Student: Which surface of the target, a putative pre-16S rRNA nuclease from Saccharibacteria, does this nanobody cover?

Target: MIRIVMILAIDWGKKRMGCARADARARLPEPFGSFVHDDDIFQQIRSTVKAQQVGIIVVGLPRNMSGEETRQSREVRRFVAELKNQLQCPIVLQDETLTSHYTGELRQRFPHADTDSLAATLILGDYLQSI

Starting nanobody: EVQLVESGGGLVQAGGSLRLSCAASGFTVSSNIMTWYRQAPGKEREWVAAILRDGDTQYADSVKGRFTISRDNSKNTVYLQMNSLKPEDTAVYYCNVYYVTSGGPLLAYWGQGTQVTVSS

A model of the two together, with the target as the first chain:
Amino acid sequence: MIRIVMILAIDWGKKRMGCARADARARLPEPFGSFVHDDDIFQQIRSTVKAQQVGIIVVGLPRNMSGEETRQSREVRRFVAELKNQLQCPIVLQDETLTSHYTGELRQRFPHADTDSLAATLILGDYLQSI
Amino acid sequence: EVQLVESGGGLVQAGGSLRLSCAASGFTVSSNIMTWYRQAPGKEREWVAAILRDGDTQYADSVKGRFTISRDNSKNTVYLQMNSLKPEDTAVYYCNVYYVTSGGPLLAYWGQGTQVTVSS
């Protein structure tokens, strides 16, 4: 049985989280808005996962240019630990590096997308290339 | 050709144990996310456990502490050790991979399933 399955990427932020999606069959990442990071964040994500039939969640893990984790990386890992308790699908950590050039290119393709959702789109693109 | 073959299901008393196997061919299990799902009659297919490429394991809350996913890369096989089984674990269990052929789409591949029945 073949099902259309979506991949959702999240760019964690203290106040907001960028979101991107890709149809796993087409493998074309696109920005998908953002969430306000408040007490309802896990419910919002769970609802999106159900509504979009998400099969894999990708969360960006920040690293400096030397490949080392940062303070933000610890916050992301705490967030992912709770996501694993709240959701029923695989959750992948995708290493990030500085990608300002890629954001500029995506902004041309998606001129109305917010910065957080473009960052999530880059994370998803990197994941899709790695597989 | 990508193939997944589940085995090891059967009838077991509540509190018992079973070990499911998923033999894979046409791709390398350690290079992909391998997942177990289950489906009880009249219910939606439910995610059970996953093992990621780096070896990280993840479980649904309903099976945490009772089920263990693992793999043997030399045999290209994924396992689900199920302990302390309950009647609500009764379902057909499916092995799954999301796999991309070079230059092609990312597709979901499923085995035929293996029946697990837990009697009270």
């Amino acid at each position: 049985m073949i099902r259309i399955v979506m991949i959702l990427a999240i760019d964690w932020g203290k106040k907001r989280m960028g979101c991107a999606r890709a149809d796993a069959r087409a493998r074309l990442p696109e920005p998908f808005g953002s969430f306000v990071h408040d007490d309802d964040i896990f419910q919002q994500i769970r609802s999106t996962v159900k509504a979009q039939q998400v099969g894999i969640i990708v969360v960006g893990l920040p690293r400096n240019m030397s490949g080392e984790e940062t303070r933000q990386s610890r916050e992301v890992r705490r967030f992912v630990a709770e996501l694993k308790n709240q959701l029923q699908c695989p959750i992948v950590l995708q290493d990030e590096t500085l990608t300002s050039h890629y954001t500029g290119e995506l902004r041309q393709r998606f001129p109305h997308a917010d910065t957080d959702s473009l960052a999530a789109t880059l994370i998803l693109g990197d994941y899709l290339q790695s597989i | 050709e990508v193939q997944l073959v589940e085995s090891g299901g059967g009838l077991v008393q509540a509190g018992g144990s079973l070990r499911l196997s998923c033999a894979a061919s046409g791709f390398t299990v350690s290079s992909n996310i391998m997942t177990w799902y289950r489906q009880a009659p009249g219910k939606e297919r439910e995610w059970v456990a996953a093992i990621l490429r780096d070896g990280d394991t993840q479980y649904a809350d309903s099976v945490k502490g009772r089920f263990t996913i693992s793999r043997d890369n030399s045999k290209n096989t994924v396992y689900l050790q199920m302990n302390s089984l309950k009647p609500e674990d009764t379902a057909v269990y499916y092995c799954n991979v999301y796999y991309v052929t070079s230059g092609g789409p990312l597709l979901a591949y499923w085995g035929q399933g293996t029946q697990v029945t837990v009697s009270s």

Tutor: It covers largely hydrophobic strands and loops around the target's I7, I56, P90 and V92, bordered by K84, R25, R27 and the C-terminal S130 and I131. Numbering is sequential along each chain, with no antibody scheme. All structures and binding effects here are computed estimates, untested by experiment.

Student: What comes of the first trial, L to I at position 52 and L to V at position 107?

Tutor: It underperforms in silico, so the start remains the running best. In CDR2, I52 meets the target's V92 just as leucine does. In CDR3, V107 reaches the target's I2, where leucine has no lasting partner. These contacts don't explain the decline.

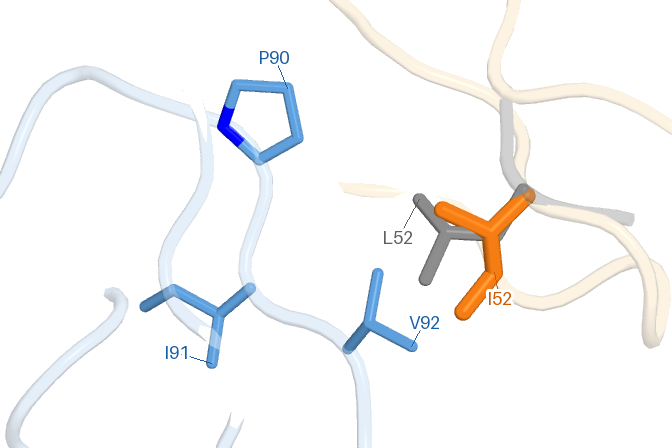
L to I at position 52 near target P90, I91 and V92, with the old side chain gray, the new one orange and target residues blue. In every panel, a dashed line is a polar contact in that particular model; the discussion ignores those that don't recur across predictions.

Student: And Y to R at position 59, with V to F at position 100?

Tutor: Predicted binding is reduced, and neither is kept. CDR2's position 59 loses a faint contact with the target's K84. CDR3's F100 keeps valine's partner, target R27, and adds I7, L128 and I131. However, binder Q58, K64 and L106 each lose a contact, so the larger ring may gain its reach at its neighbors' expense.

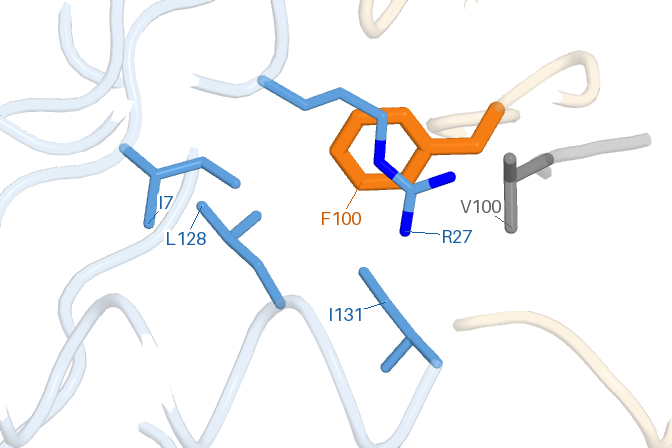
V to F at position 100, with target I7, R27, L128 and I131.

Student: What about A to I at position 50 and Y to H at position 98?

Tutor: That pair is computed to be strongly unfavorable and is dropped. In the running best, CDR2's A50 sits against the target's P90, and CDR3's Y98 covers V5 and I56. The variant cannot be placed reliably. Isoleucine may crowd the proline, or histidine may be too polar for that patch.

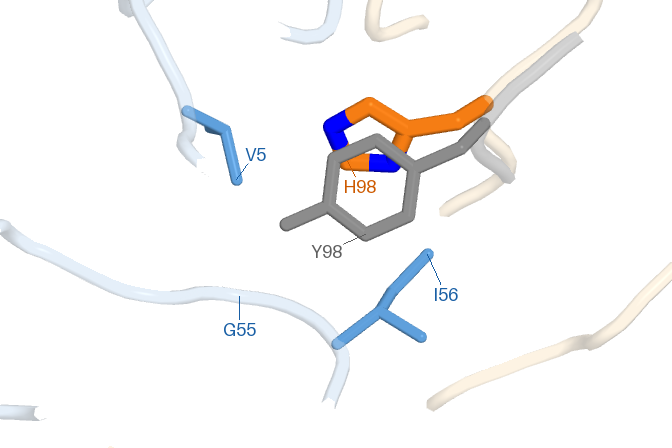
Y to H at position 98, overlaid on the earlier pose, with target V5, G55 and I56.

Student: How about I to Y at position 33, with Y to R at position 59?

Tutor: It underperforms badly in silico and is set aside. CDR1's I33 rests on the target's I56 and P90, while Y59 only grazes K84. The variant has no dependable binding arrangement. Since R59 still allows one in the second trial, I suspect the bulky tyrosine at 33.

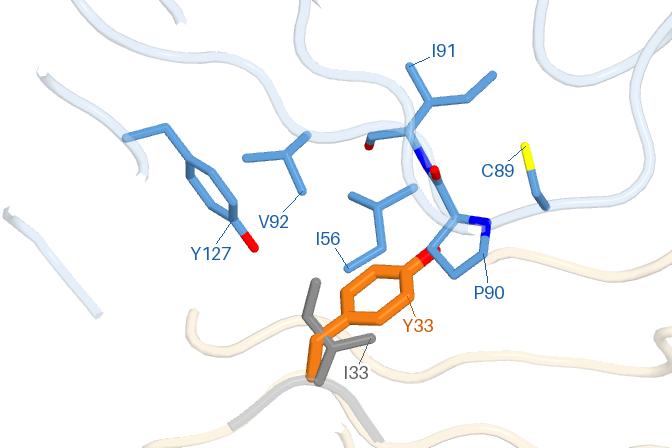
I to Y at position 33, overlaid on the earlier pose, with target I56, P90, V92 and Y127.

Student: Suppose we take R to N at position 53 and D to G at position 56?

Tutor: Predicted binding is reduced, so the start stands. In CDR2, R53 hydrogen-bonds to the target's S130, and D56 forms a salt bridge with K84. The shorter replacements hold neither partner, and binder L52 leaves target V92. A new hydrogen bond from binder Y98 to the target's G55 backbone apparently cannot compensate.

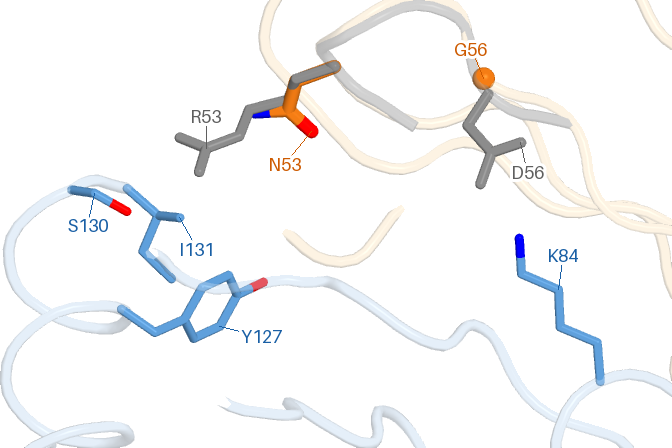
R to N at position 53 and D to G at position 56, with target K84 and S130.

Student: And L to S at position 52, with D to Q at position 56?

Tutor: These are computed to be very unfavorable and are discarded. Serine removes the hydrophobic bulk that meets the target's V92, and glutamine removes the charge that pairs with K84. Either could matter, but the variant's placement is too uncertain to tell.

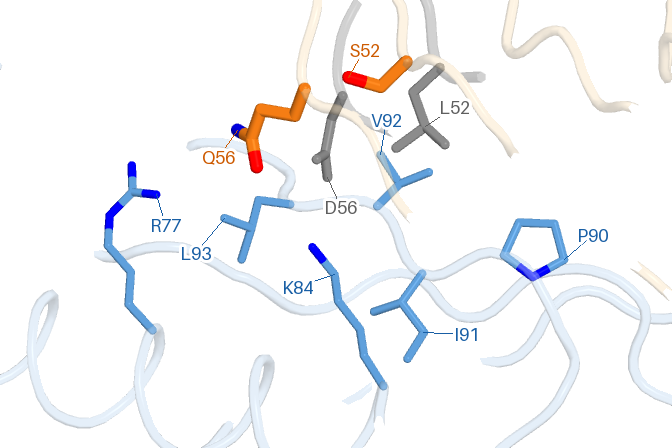
L to S at position 52 and D to Q at position 56, with target K84 and V92.

Student: What happens with T to I at position 35 and R to K at position 53?

Tutor: Predicted binding is improved, and this becomes the running best. CDR1's T35 only brushes the target's P90, whereas isoleucine nestles against it, plausibly a better nonpolar match. K53 gives up arginine's hydrogen bonds to target S130. Some packing is lost elsewhere, but CDR3 gains hydrogen bonds to target V5, R27 and G55. Neither edit can be credited alone.

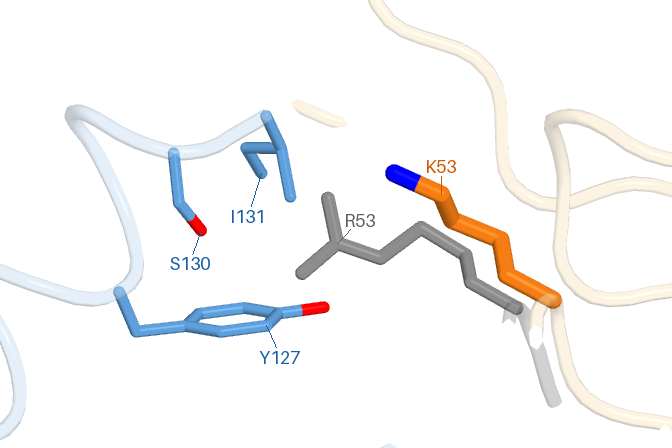
R to K at position 53, with target Y127, S130 and I131.

Student: How do V to M at position 100 and L to Q at position 107 fare?

Tutor: Together they outperform the running best in silico and are carried forward. V100 had been against the target's I131, and L107 against I2 and I4. Now M100 only skims target R27, and Q107 skims A24. The whole binder shifts: its I33, I35 and A50 gain target Y127, I56 and P90 respectively, while its I33 leaves P90 and its D56 loses the salt bridge. The benefit may come from this reseating.

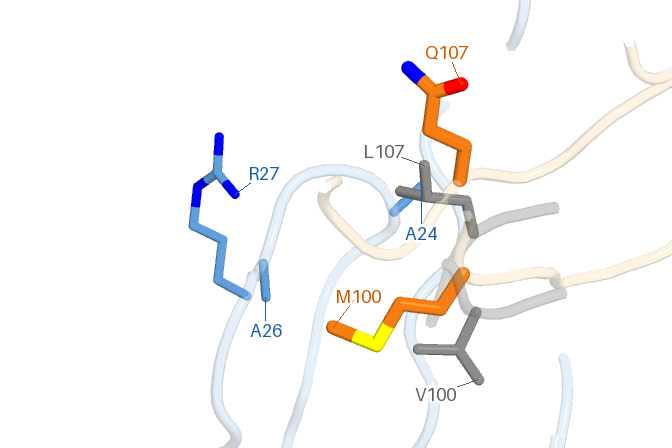
L to Q at position 107 and V to M at position 100, with the old binder overlaid on the new pose beside target A24, A26 and R27.

Student: What of N to P at position 32 and G to D at position 103?

Tutor: The pair is computed to be favorable and joins the running best. CDR1's P32 lies against the target's I131, which asparagine hardly reaches, and its nonpolar ring may also steady the loop. CDR3's D103 keeps glycine's backbone hydrogen bond to target R27, with no salt bridge evident. Binder I33 trades target Y127 for P90, and binder L52 regains V92, though K53 loses a hydrogen bond to S130.

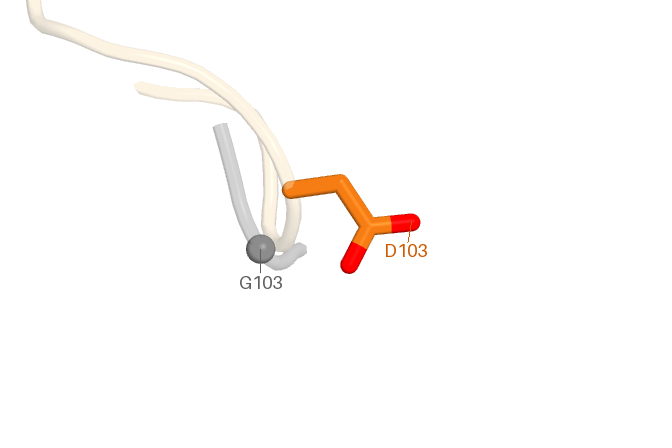
G to D at position 103, with no target residue close enough to be drawn.

Student: And P to D at position 32, with Y to L at position 98?

Tutor: Predicted binding is sharply reduced, so both are dropped. Aspartate would put a charge beside the target's hydrophobic I131 side chain, and leucine would replace the broad ring covering M6, G55 and I56. Both explanations are inferences, as the modeled complex is unreliable.

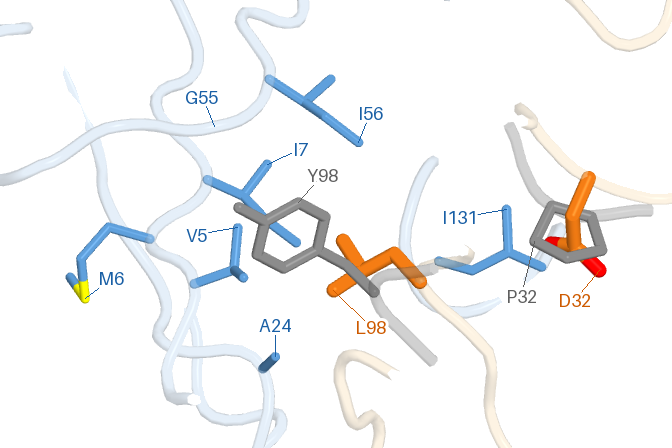
Y to L at position 98 and P to D at position 32, with target M6, G55, I56 and I131.

Student: What follows from Y to I at position 99 and Q to G at position 107?

Tutor: The variant greatly underperforms in silico and is not kept. In CDR3, Y99 merely grazes the target's I131, and Q107 grazes M6 and R25. Such light contacts don't explain why no convincing complex emerges. Perhaps these residues support the loop's shape.

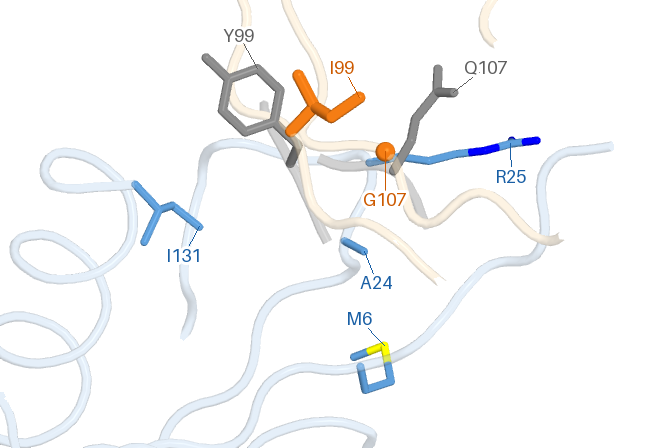
Q to G at position 107 and Y to I at position 99, with target M6, R25 and I131.

Student: How about M to E at position 100 and P to M at position 105?

Tutor: They are computed to be highly unfavorable, leaving the running best intact. M100 now leans on the target's R27, and CDR3's P105 on R25 and R27. Glutamate might seem a natural partner for arginine, but the variant finds no trustworthy fit. Losing nonpolar contact or proline's rigidity could be responsible.

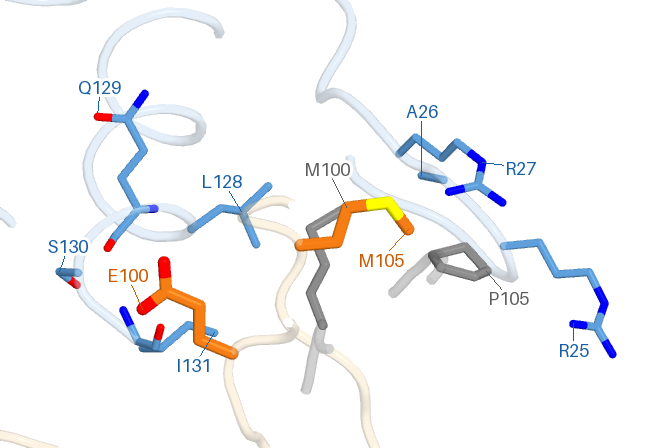
P to M at position 105 and M to E at position 100, overlaid on the earlier pose, with target R25 and R27.

Student: And K to R at position 53, with A to P at position 108?

Tutor: Predicted binding is greatly reduced, and neither stays. K53 hydrogen-bonds to the target's S130 backbone, while CDR3's A108 lightly meets M6. The variant's position is unresolved. Arginine makes that same bond in the starting design, so suspicion falls on proline distorting CDR3.

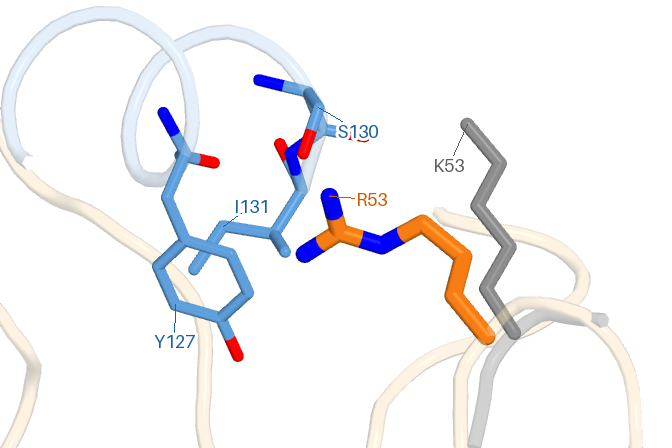
K to R at position 53, overlaid on the earlier pose, with target Y127, S130 and I131.

Student: What about I to Y at position 33 and L to Y at position 106?

Tutor: This falls far short, underperforming in silico, and is discarded. I33 fits against the target's I56 and P90. CDR3's L106 tucks against target M6, I7 and A22, its backbone hydrogen-bonded to those of R25 and A26. Tyrosine may be too large at either site, though no reliable arrangement emerges to confirm that.

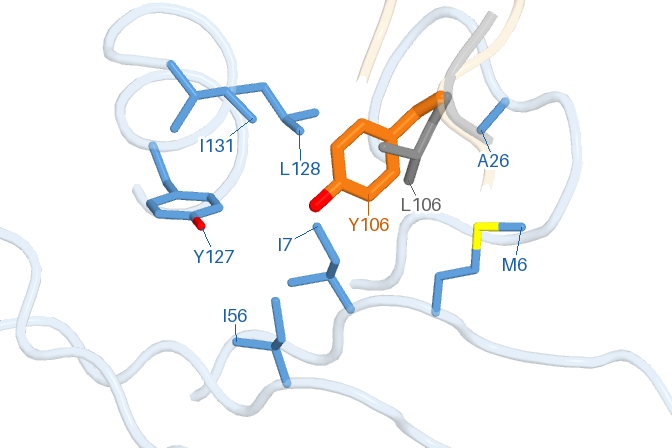
L to Y at position 106, overlaid on the earlier pose, with target M6, I7 and A26.

Student: And Y to Q at position 98, with G to P at position 104?

Tutor: The combination is computed to be severely unfavorable and is dropped, with the binder's placement left uncertain. Glutamine removes the ring over the target's M6, G55 and I56. G104 only brushes target R27, but proline could restrict a CDR3 turn that needs glycine's freedom.

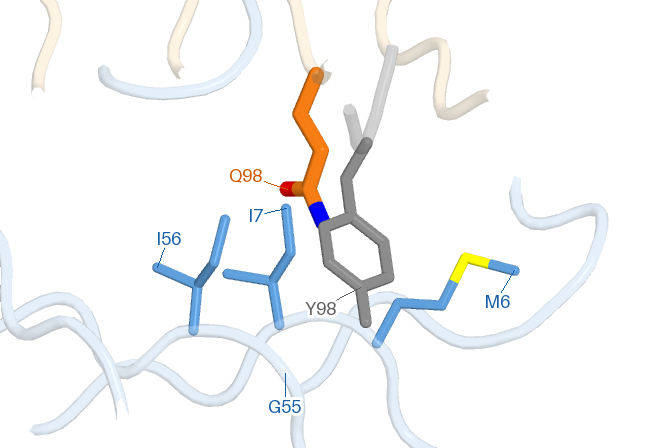
Y to Q at position 98, overlaid on the earlier pose, with target M6, G55 and I56.

Student: Which design is best overall?

Tutor: The one from the ninth trial, carrying P32, I35, K53, M100, D103 and Q107. Its predicted binding is much improved over the start, and its interface is modeled with confidence.

Final nanobody: EVQLVESGGGLVQAGGSLRLSCAASGFTVSSPIMIWYRQAPGKEREWVAAILKDGDTQYADSVKGRFTISRDNSKNTVYLQMNSLKPEDTAVYYCNVYYMTSDGPLQAYWGQGTQVTVSS

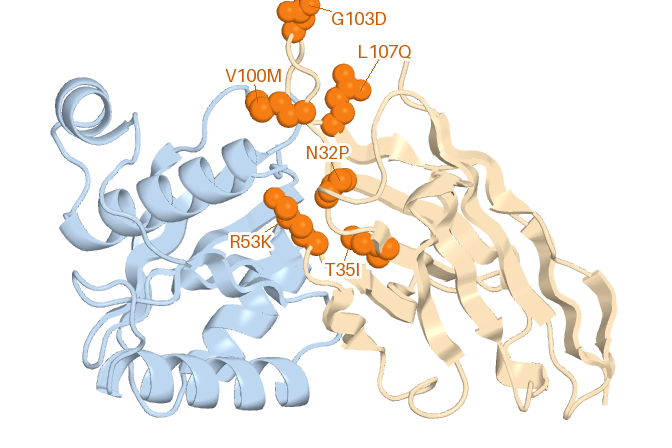
The whole final complex, with the target pale blue, the binder pale orange and side chains that differ from the start as orange spheres.

Student: So what does this target want from a binder?

Tutor: The predictions favor well-fitted nonpolar side chains: binder I33, I35, W47 and A50 around the target's P90, L52 on V92, and P32 on I131. In CDR3, they favor Y98 over target M6, G55 and I56, L106 against M6, I7 and A22, and M100 and P105 alongside R27.

Hydrogen bonds largely involve the target's backbone: binder K53 to S130, Q58 to I91, D61 to Q88, and L106 to R25 and A26. The salt bridge to target K84 appears dispensable.

The predictions discourage tyrosine at binder position 33, replacing Y98, new prolines in CDR3, and polar or charged replacements at 32, 52 and 100. Because every edit comes paired with another, these preferences remain inferences.